Nanobody substitutions against Gll3982

Target, the Gll3982 protein of Gloeobacter violaceus: MSMQTVIGMLREEVSAKLATHPPTAELIVQDPKLLFGKPTVFGTRLSVELLLEGLAGGRTPEQLMRSYPTLYPEGLEAAIAFAEGLPAMHPLAGLLAQYRALCR

Starting nanobody, numbered sequentially along the chain: QVQLVESGGGLVQAGDSLRLSCAASGRTFDDYDMGWFRQALGKEREFVAVILAGGGSTYYTDSVKGRFTISRDNAKNTVYLQMNSLKPEDTAVYYCARADGLSLGSLSEVDDYDYWGQGTQVTVSS

Backbone model:
Amino acid sequence: MSMQTVIGMLREEVSAKLATHPPTAELIVQDPKLLFGKPTVFGTRLSVELLLEGLAGGRTPEQLMRSYPTLYPEGLEAAIAFAEGLPAMHPLAGLLAQYRALCR
Amino acid sequence: QVQLVESGGGLVQAGDSLRLSCAASGRTFDDYDMGWFRQALGKEREFVAVILAGGGSTYYTDSVKGRFTISRDNAKNTVYLQMNSLKPEDTAVYYCARADGLSLGSLSEVDDYDYWGQGTQVTVSS
């Protein structure tokens, strides 16, 4: 199965889920069988931590999407929203604060 | 093309330590999860350890927890496996691997990885 076919199948699955207009929280999954339970963007192996570290390190959303072909805008938005809901002392909340400081 | 080259294997005695290195070629090393697997004679290749991209979270098979430490140096495009308190049961060919960016696996399965090194032999005598 070609890489292009795999990406197409994943995007179809994401599109089907998005057609139900899910809450953004439903786009972040925590499955022990996927990245050992780390919060992850639905349909991908991209953790919230990986994405926030990229943003906090100065990469733009556009640069992230070029680096990670499976990343979709709603998933990145969901990763950010997930971190916004965490206690301020949580490491992911700290990464989000770093990113927001770069945006100012 | 990515190339992975392991080094540091050898013959040691039970209780000794050994450090394996895996030098990766190519761009974007920092973006990939990296793993170590091993294959003992007559057995299937089995998961040993993985280090995730970015944050460096690490996970280990149960039989090596507390004895082995995986780490990475992104400036040198290198991943390491520090093996302490070695046992004869650790004797195997050790393989470095780079994760497939598309699979939705647990990273503990051979099929989750798309590039492999040639392996380095570790032999632990009693």

All structures and binding effects here come from computation, not measurement.

The first variant carried L104→F in the nanobody's CDR3. The starting design could not be placed reliably on the target, so L104 had no known partners. Predicted affinity fell. The variant's placement was just as uncertain, leaving no contacts to explain the cost of the aromatic ring.

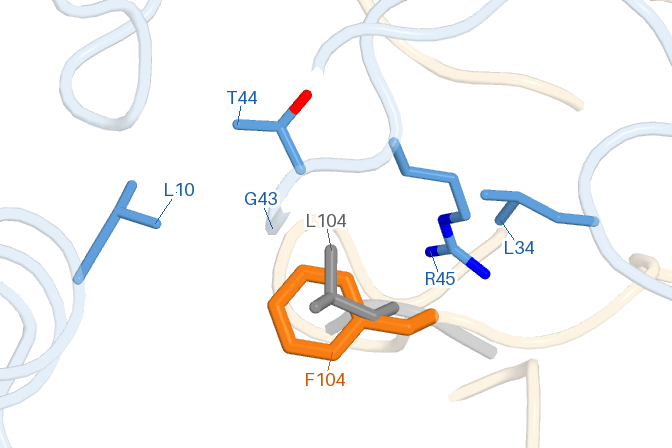
L104→F near target L34, G43, T44 and R45, with the old side chain in gray, the new one in orange and target residues in blue. Each close-up shows one of several predicted models, with close polar atoms joined by dashes; some don't hold up in repeat predictions, and the text doesn't count them.

G105→R and S106→R were made together in CDR3, where neither original residue had dependable contacts. The pair was predicted to destabilize the complex relative to the starting design. The binding mode remained unresolved. Adjacent long, positive side chains may have disturbed the loop, but their effects could not be separated.

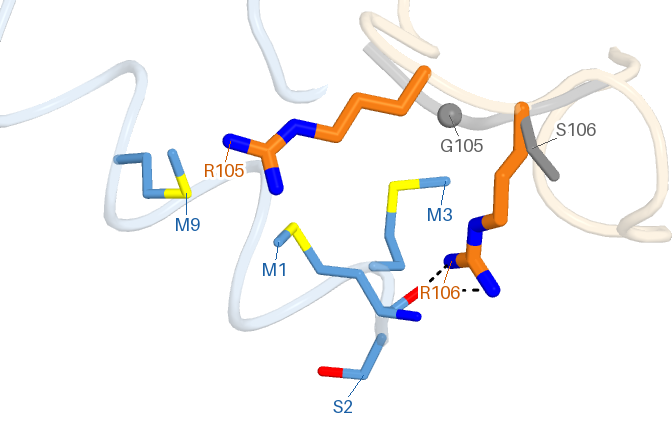
G105→R and S106→R with target M1, S2, M3 and M9, the old binder overlaid on the new pose.

In CDR2, L52→D exchanged a hydrophobic residue, its partners likewise unknown, for a short acidic one. This lowered predicted affinity, and the starting design remained the running best. Burying a carboxylate is costly, though without a trustworthy model of either complex that explanation was only a guess.

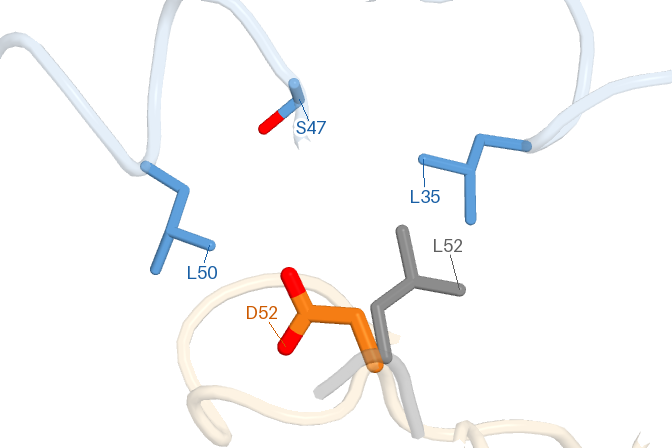
L52→D with target L35, S47 and L50, the old binder overlaid on the new pose.

G101→E added an acidic side chain to CDR3, at a glycine with no established contacts. Predicted affinity rose sharply, and this variant became the running best. The nanobody now adopted a well-defined position, with its E101 resting against target M3. That contact alone seemed too modest to explain the gain. Glutamate may also have restricted the flexible loop and provided a favorable charge near the basic target residue R45.

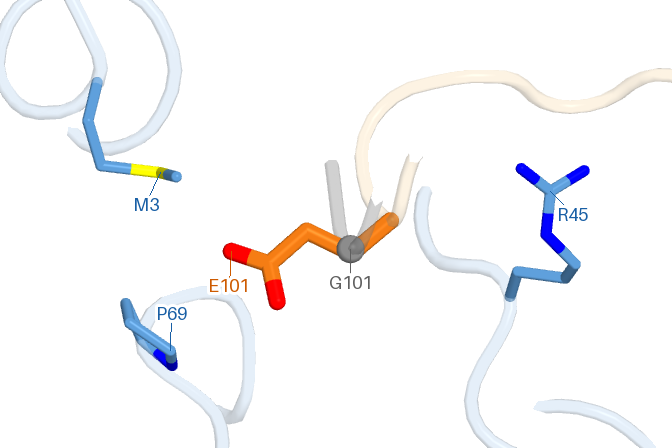
G101→E with target M3, R45 and P69.

With E101 carried forward, the next substitution was L102→T in CDR3. The leucine lay against M3 and V6 on a helix of the target. The change was predicted to destabilize the complex. Threonine reached the same residues, but being shorter and partly polar, it probably covered this hydrophobic patch less well.

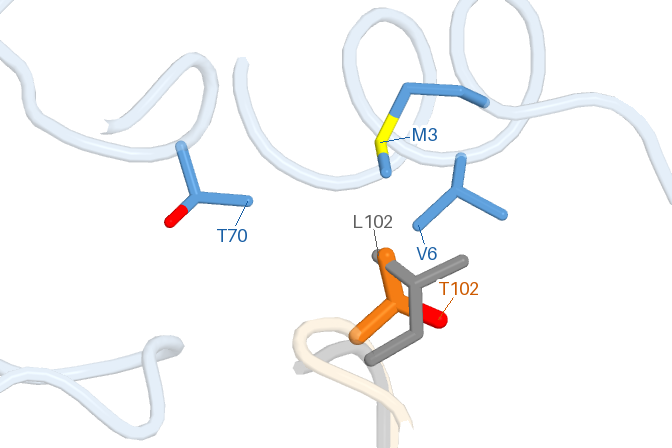
L102→T with target M3, V6 and T70.

G54→H altered a CDR2 glycine that only grazed the target's helical residues E49, L50 and E53. A steep fall in predicted affinity followed, and the complex lost its defined arrangement. There may have been no room for a ring so near the helix, or the CDR2 turn may have needed backbone angles that glycine adopts most easily.

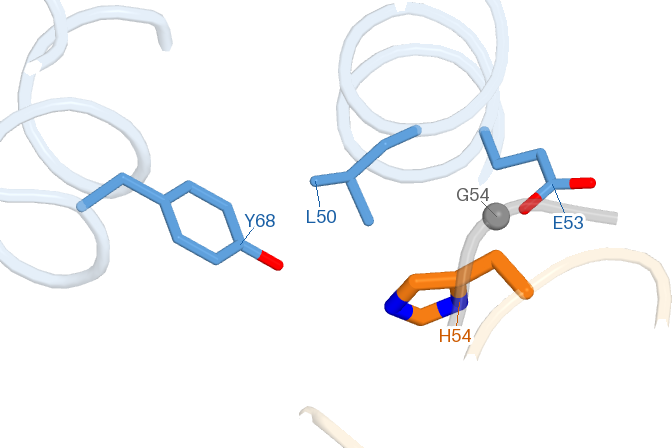
G54→H with target L50, E53 and Y68.

D100→W replaced a CDR3 aspartate whose backbone hydrogen-bonded to target R45. The substitution was predicted to destabilize the complex greatly, and no reliable binding mode emerged. Tryptophan could in principle make the same backbone bond, so the likelier causes were its bulk or the removal of negative charge near the arginine.

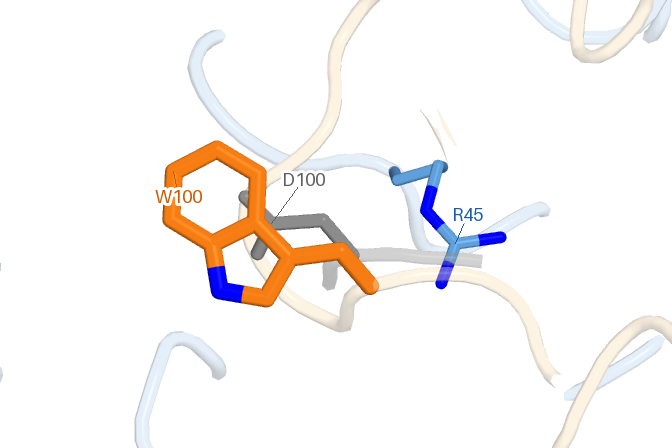
D100→W with target R45.

S108→N changed a CDR3 serine that made no consistent contact with the target. Predicted affinity was essentially unchanged, and the running best kept its serine. Asparagine found no lasting partner either, as might be expected for an exchange of small polar residues away from the target surface.

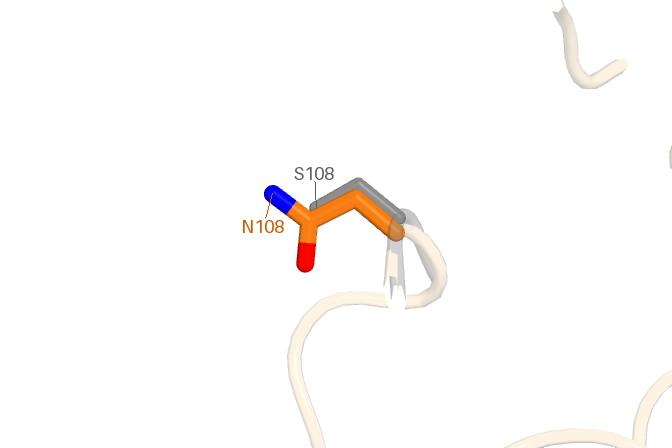
S108→N, with no target residue close enough to be drawn.

In CDR1 came D31→Y. The aspartate formed a salt bridge with target R59, and both hydrogen-bonded to and leaned against target Y68. The predicted stability of the complex stayed about level, and the substitution was not kept. Tyrosine hydrogen-bonded to target R59 and S67 and packed against S67 and Y68. These interactions apparently made up for the salt bridge, suggesting that this site accepted either a charged or an aromatic hydrogen-bonding partner.

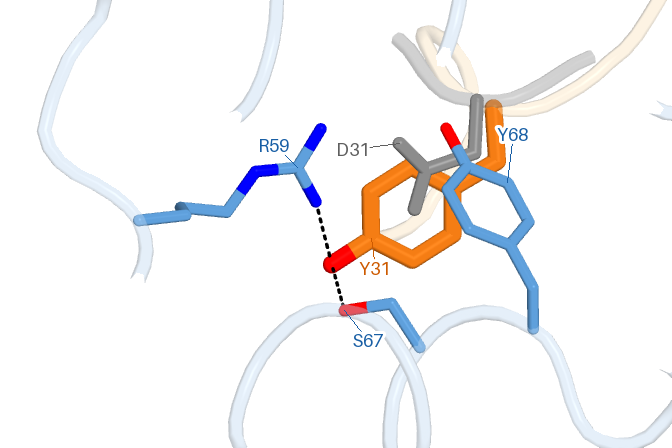
D31→Y with target R59, S67 and Y68.

E101→K and L104→I were combined in CDR3. In the running best, E101 touched target M3, while L104 nestled against target L34, G43 and T44. Predicted affinity dropped a long way, and the nanobody could no longer be positioned with confidence. The charge reversal may have been unfavorable near target R45, and isoleucine's branch close to the backbone may have fitted poorly. Neither substitution could be blamed individually.

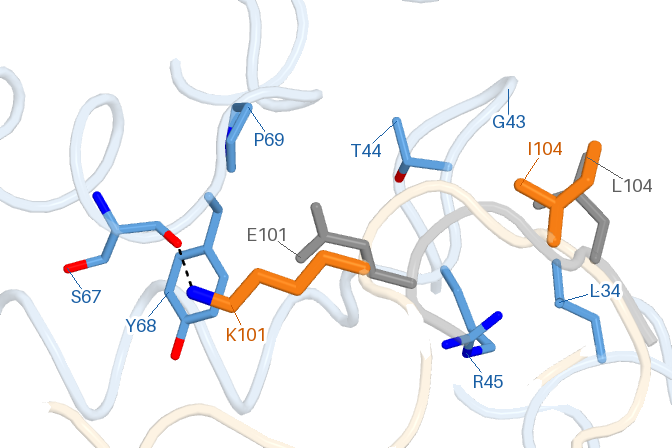
E101→K and L104→I with target L34, G43, T44, R45, S67, Y68 and P69.

G55→F put an aromatic ring on a CDR2 glycine whose backbone hydrogen-bonded to target E53. The complex was predicted to be much less stable, and its geometry became uncertain. As at the neighboring G54, a large side chain probably crowded the target helix or distorted the turn that approached it.

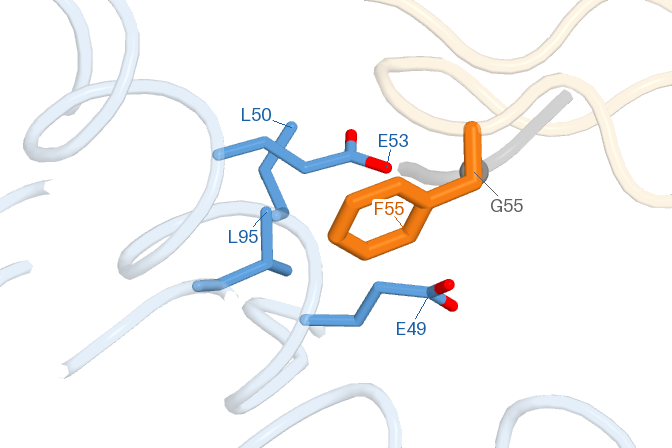
G55→F with target E49, L50, E53 and L95, the variant overlaid on the earlier design's pose.

D100→L returned to the CDR3 aspartate with the backbone hydrogen bond to target R45. Predicted affinity fell heavily, again without a dependable placement. Leucine is much smaller than tryptophan, so the shared result pointed less to bulk alone than to loss of the aspartate, whose charge or polar interactions may have supported the loop beside R45.

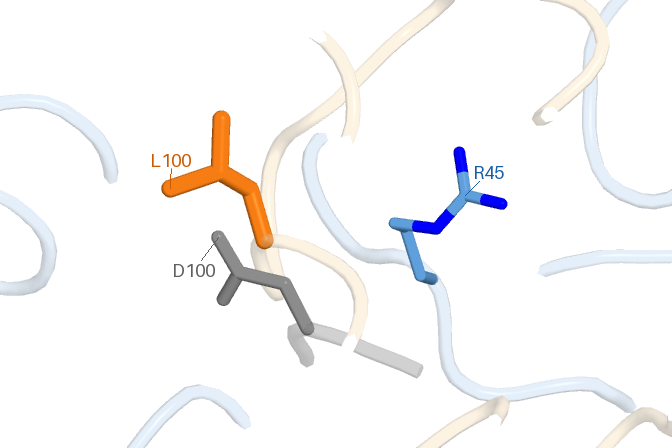
D100→L with target R45.

F29→L reduced the size of a hydrophobic CDR1 residue that had no persistent target contact. It was predicted to stabilize the complex and joined E101 in the running best. Leucine also stayed clear of the target, so the contacts did not explain the improvement. An indirect effect on how CDR1 packed against the nanobody's core was possible.

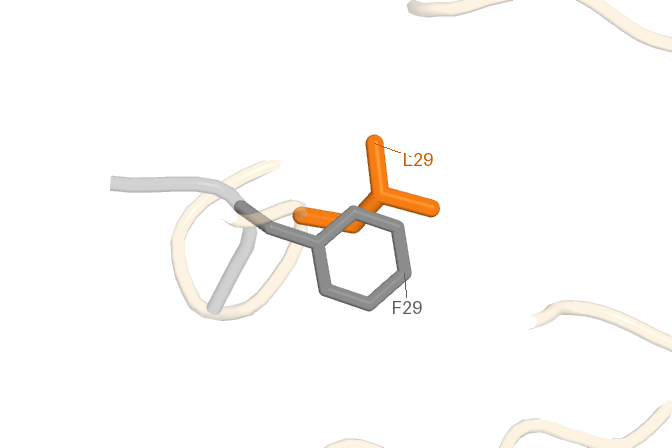
F29→L, with no target residue near enough to be shown.

L104→N was tried on this new background, in which the CDR3 leucine sat against target G43, T44 and R45. The substitution strongly reduced predicted affinity and left the binding mode unclear. A polar amide was probably a poor replacement for leucine's nonpolar surface. Phenylalanine had also done worse, albeit in an uncertain model, so shape may have mattered along with hydrophobicity.

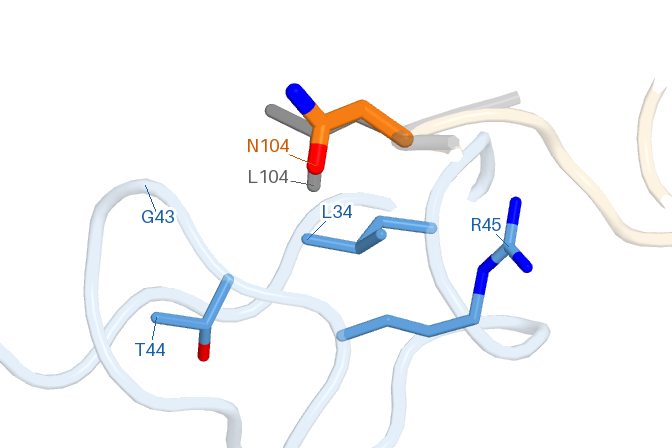
L104→N with target L34, G43, T44 and R45.

S106→R was then made alone, at a CDR3 serine that lightly brushed target K33 and F36. It was predicted to destabilize the complex and was discarded. Arginine packed against target K33 and formed a hydrogen bond with it, backbone to backbone, yet these additions did not pay off. Placing a long, positive side chain beside a lysine may have cost more than the contacts returned.

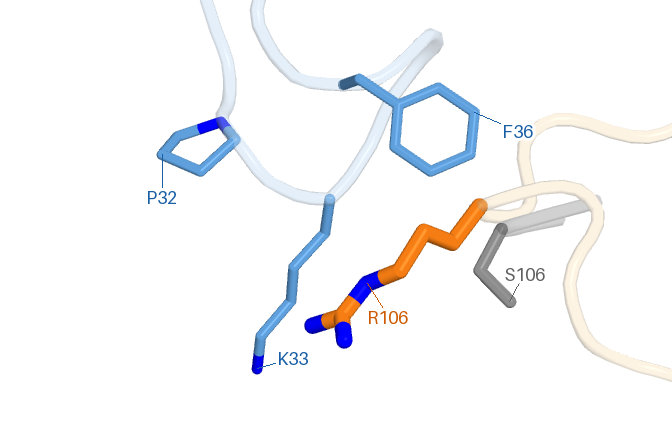
S106→R with target P32, K33 and F36.

L107→G and S108→N were paired in CDR3. L107 lay against target F36 and R45, whereas S108 had no regular partner. Predicted affinity rose greatly, making this variant the running best. G107 only skimmed target R45, and N108 now packed against target F36. The surrounding loop changed partners too: nanobody S103 gained a hydrogen bond to target R45, and nanobody G105 gained backbone hydrogen bonds to target R45 and to the main chain of target L35. The backbone bond from nanobody D100 to R45 was lost. Removing the leucine may have let CDR3 settle closer to the target. S108→N had been neutral on an earlier background, but L107→G was never tested alone, so the gain belonged to the pair.

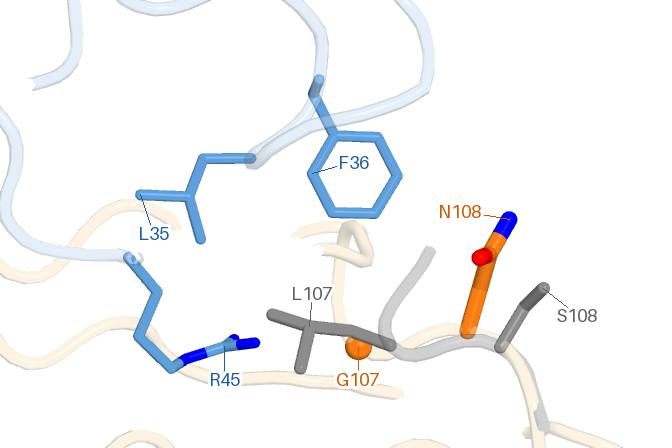
L107→G and S108→N with target L35, F36 and R45.

The best design overall carried F29→L, G101→E, L107→G and S108→N. It had a confidently modelled interface and a predicted affinity far above that of the start.

Its sequence: QVQLVESGGGLVQAGDSLRLSCAASGRTLDDYDMGWFRQALGKEREFVAVILAGGGSTYYTDSVKGRFTISRDNAKNTVYLQMNSLKPEDTAVYYCARADELSLGSGNEVDDYDYWGQGTQVTVSS

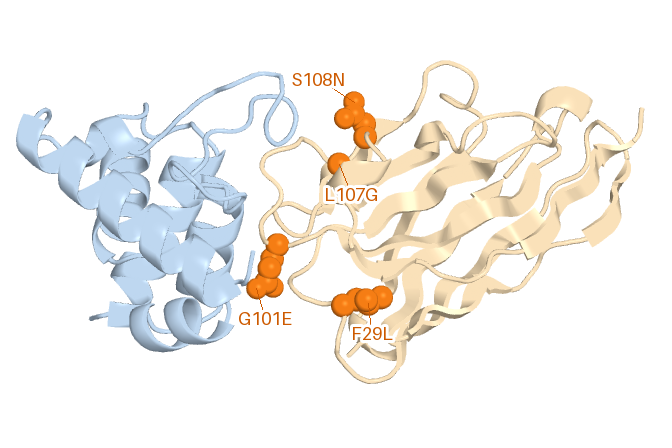
The whole final complex, with the target in pale blue, the binder in pale orange and the side chains that differ from the start as orange spheres.

The predictions favored a binder whose CDR3 fitted closely against the target's loop residues K33 to F36 and G43 to R45. Nanobody S103, G105 and S106 supplied hydrogen bonds there, many through the backbone, and the combination of G107 and N108 was preferred beside them. Leucine was favored at nanobody position 102, against target M3 and V6, and at 104, against target G43 and T44. Nanobody V50, Y59 and N108 surrounded target F36, while nanobody L52 met target L35 and K38, and nanobody S57 hydrogen-bonded to that lysine. Of these, V50, Y59 and S57 were never varied.

Acidic residues suited the basic parts of the target. Nanobody D33 paired with target R45, and nanobody D31 with target R59, although tyrosine served about as well at 31. The models also preferred aspartate at nanobody position 100, glutamate at 101, glycines at 54 and 55 near the target helix bearing E53, and leucine at 29, away from the interface. They disfavored rings in that CDR2 turn, hydrophobic replacements for D100, polar replacements for the contacting leucines at 102 and 104, and arginine at 106 beside target K33.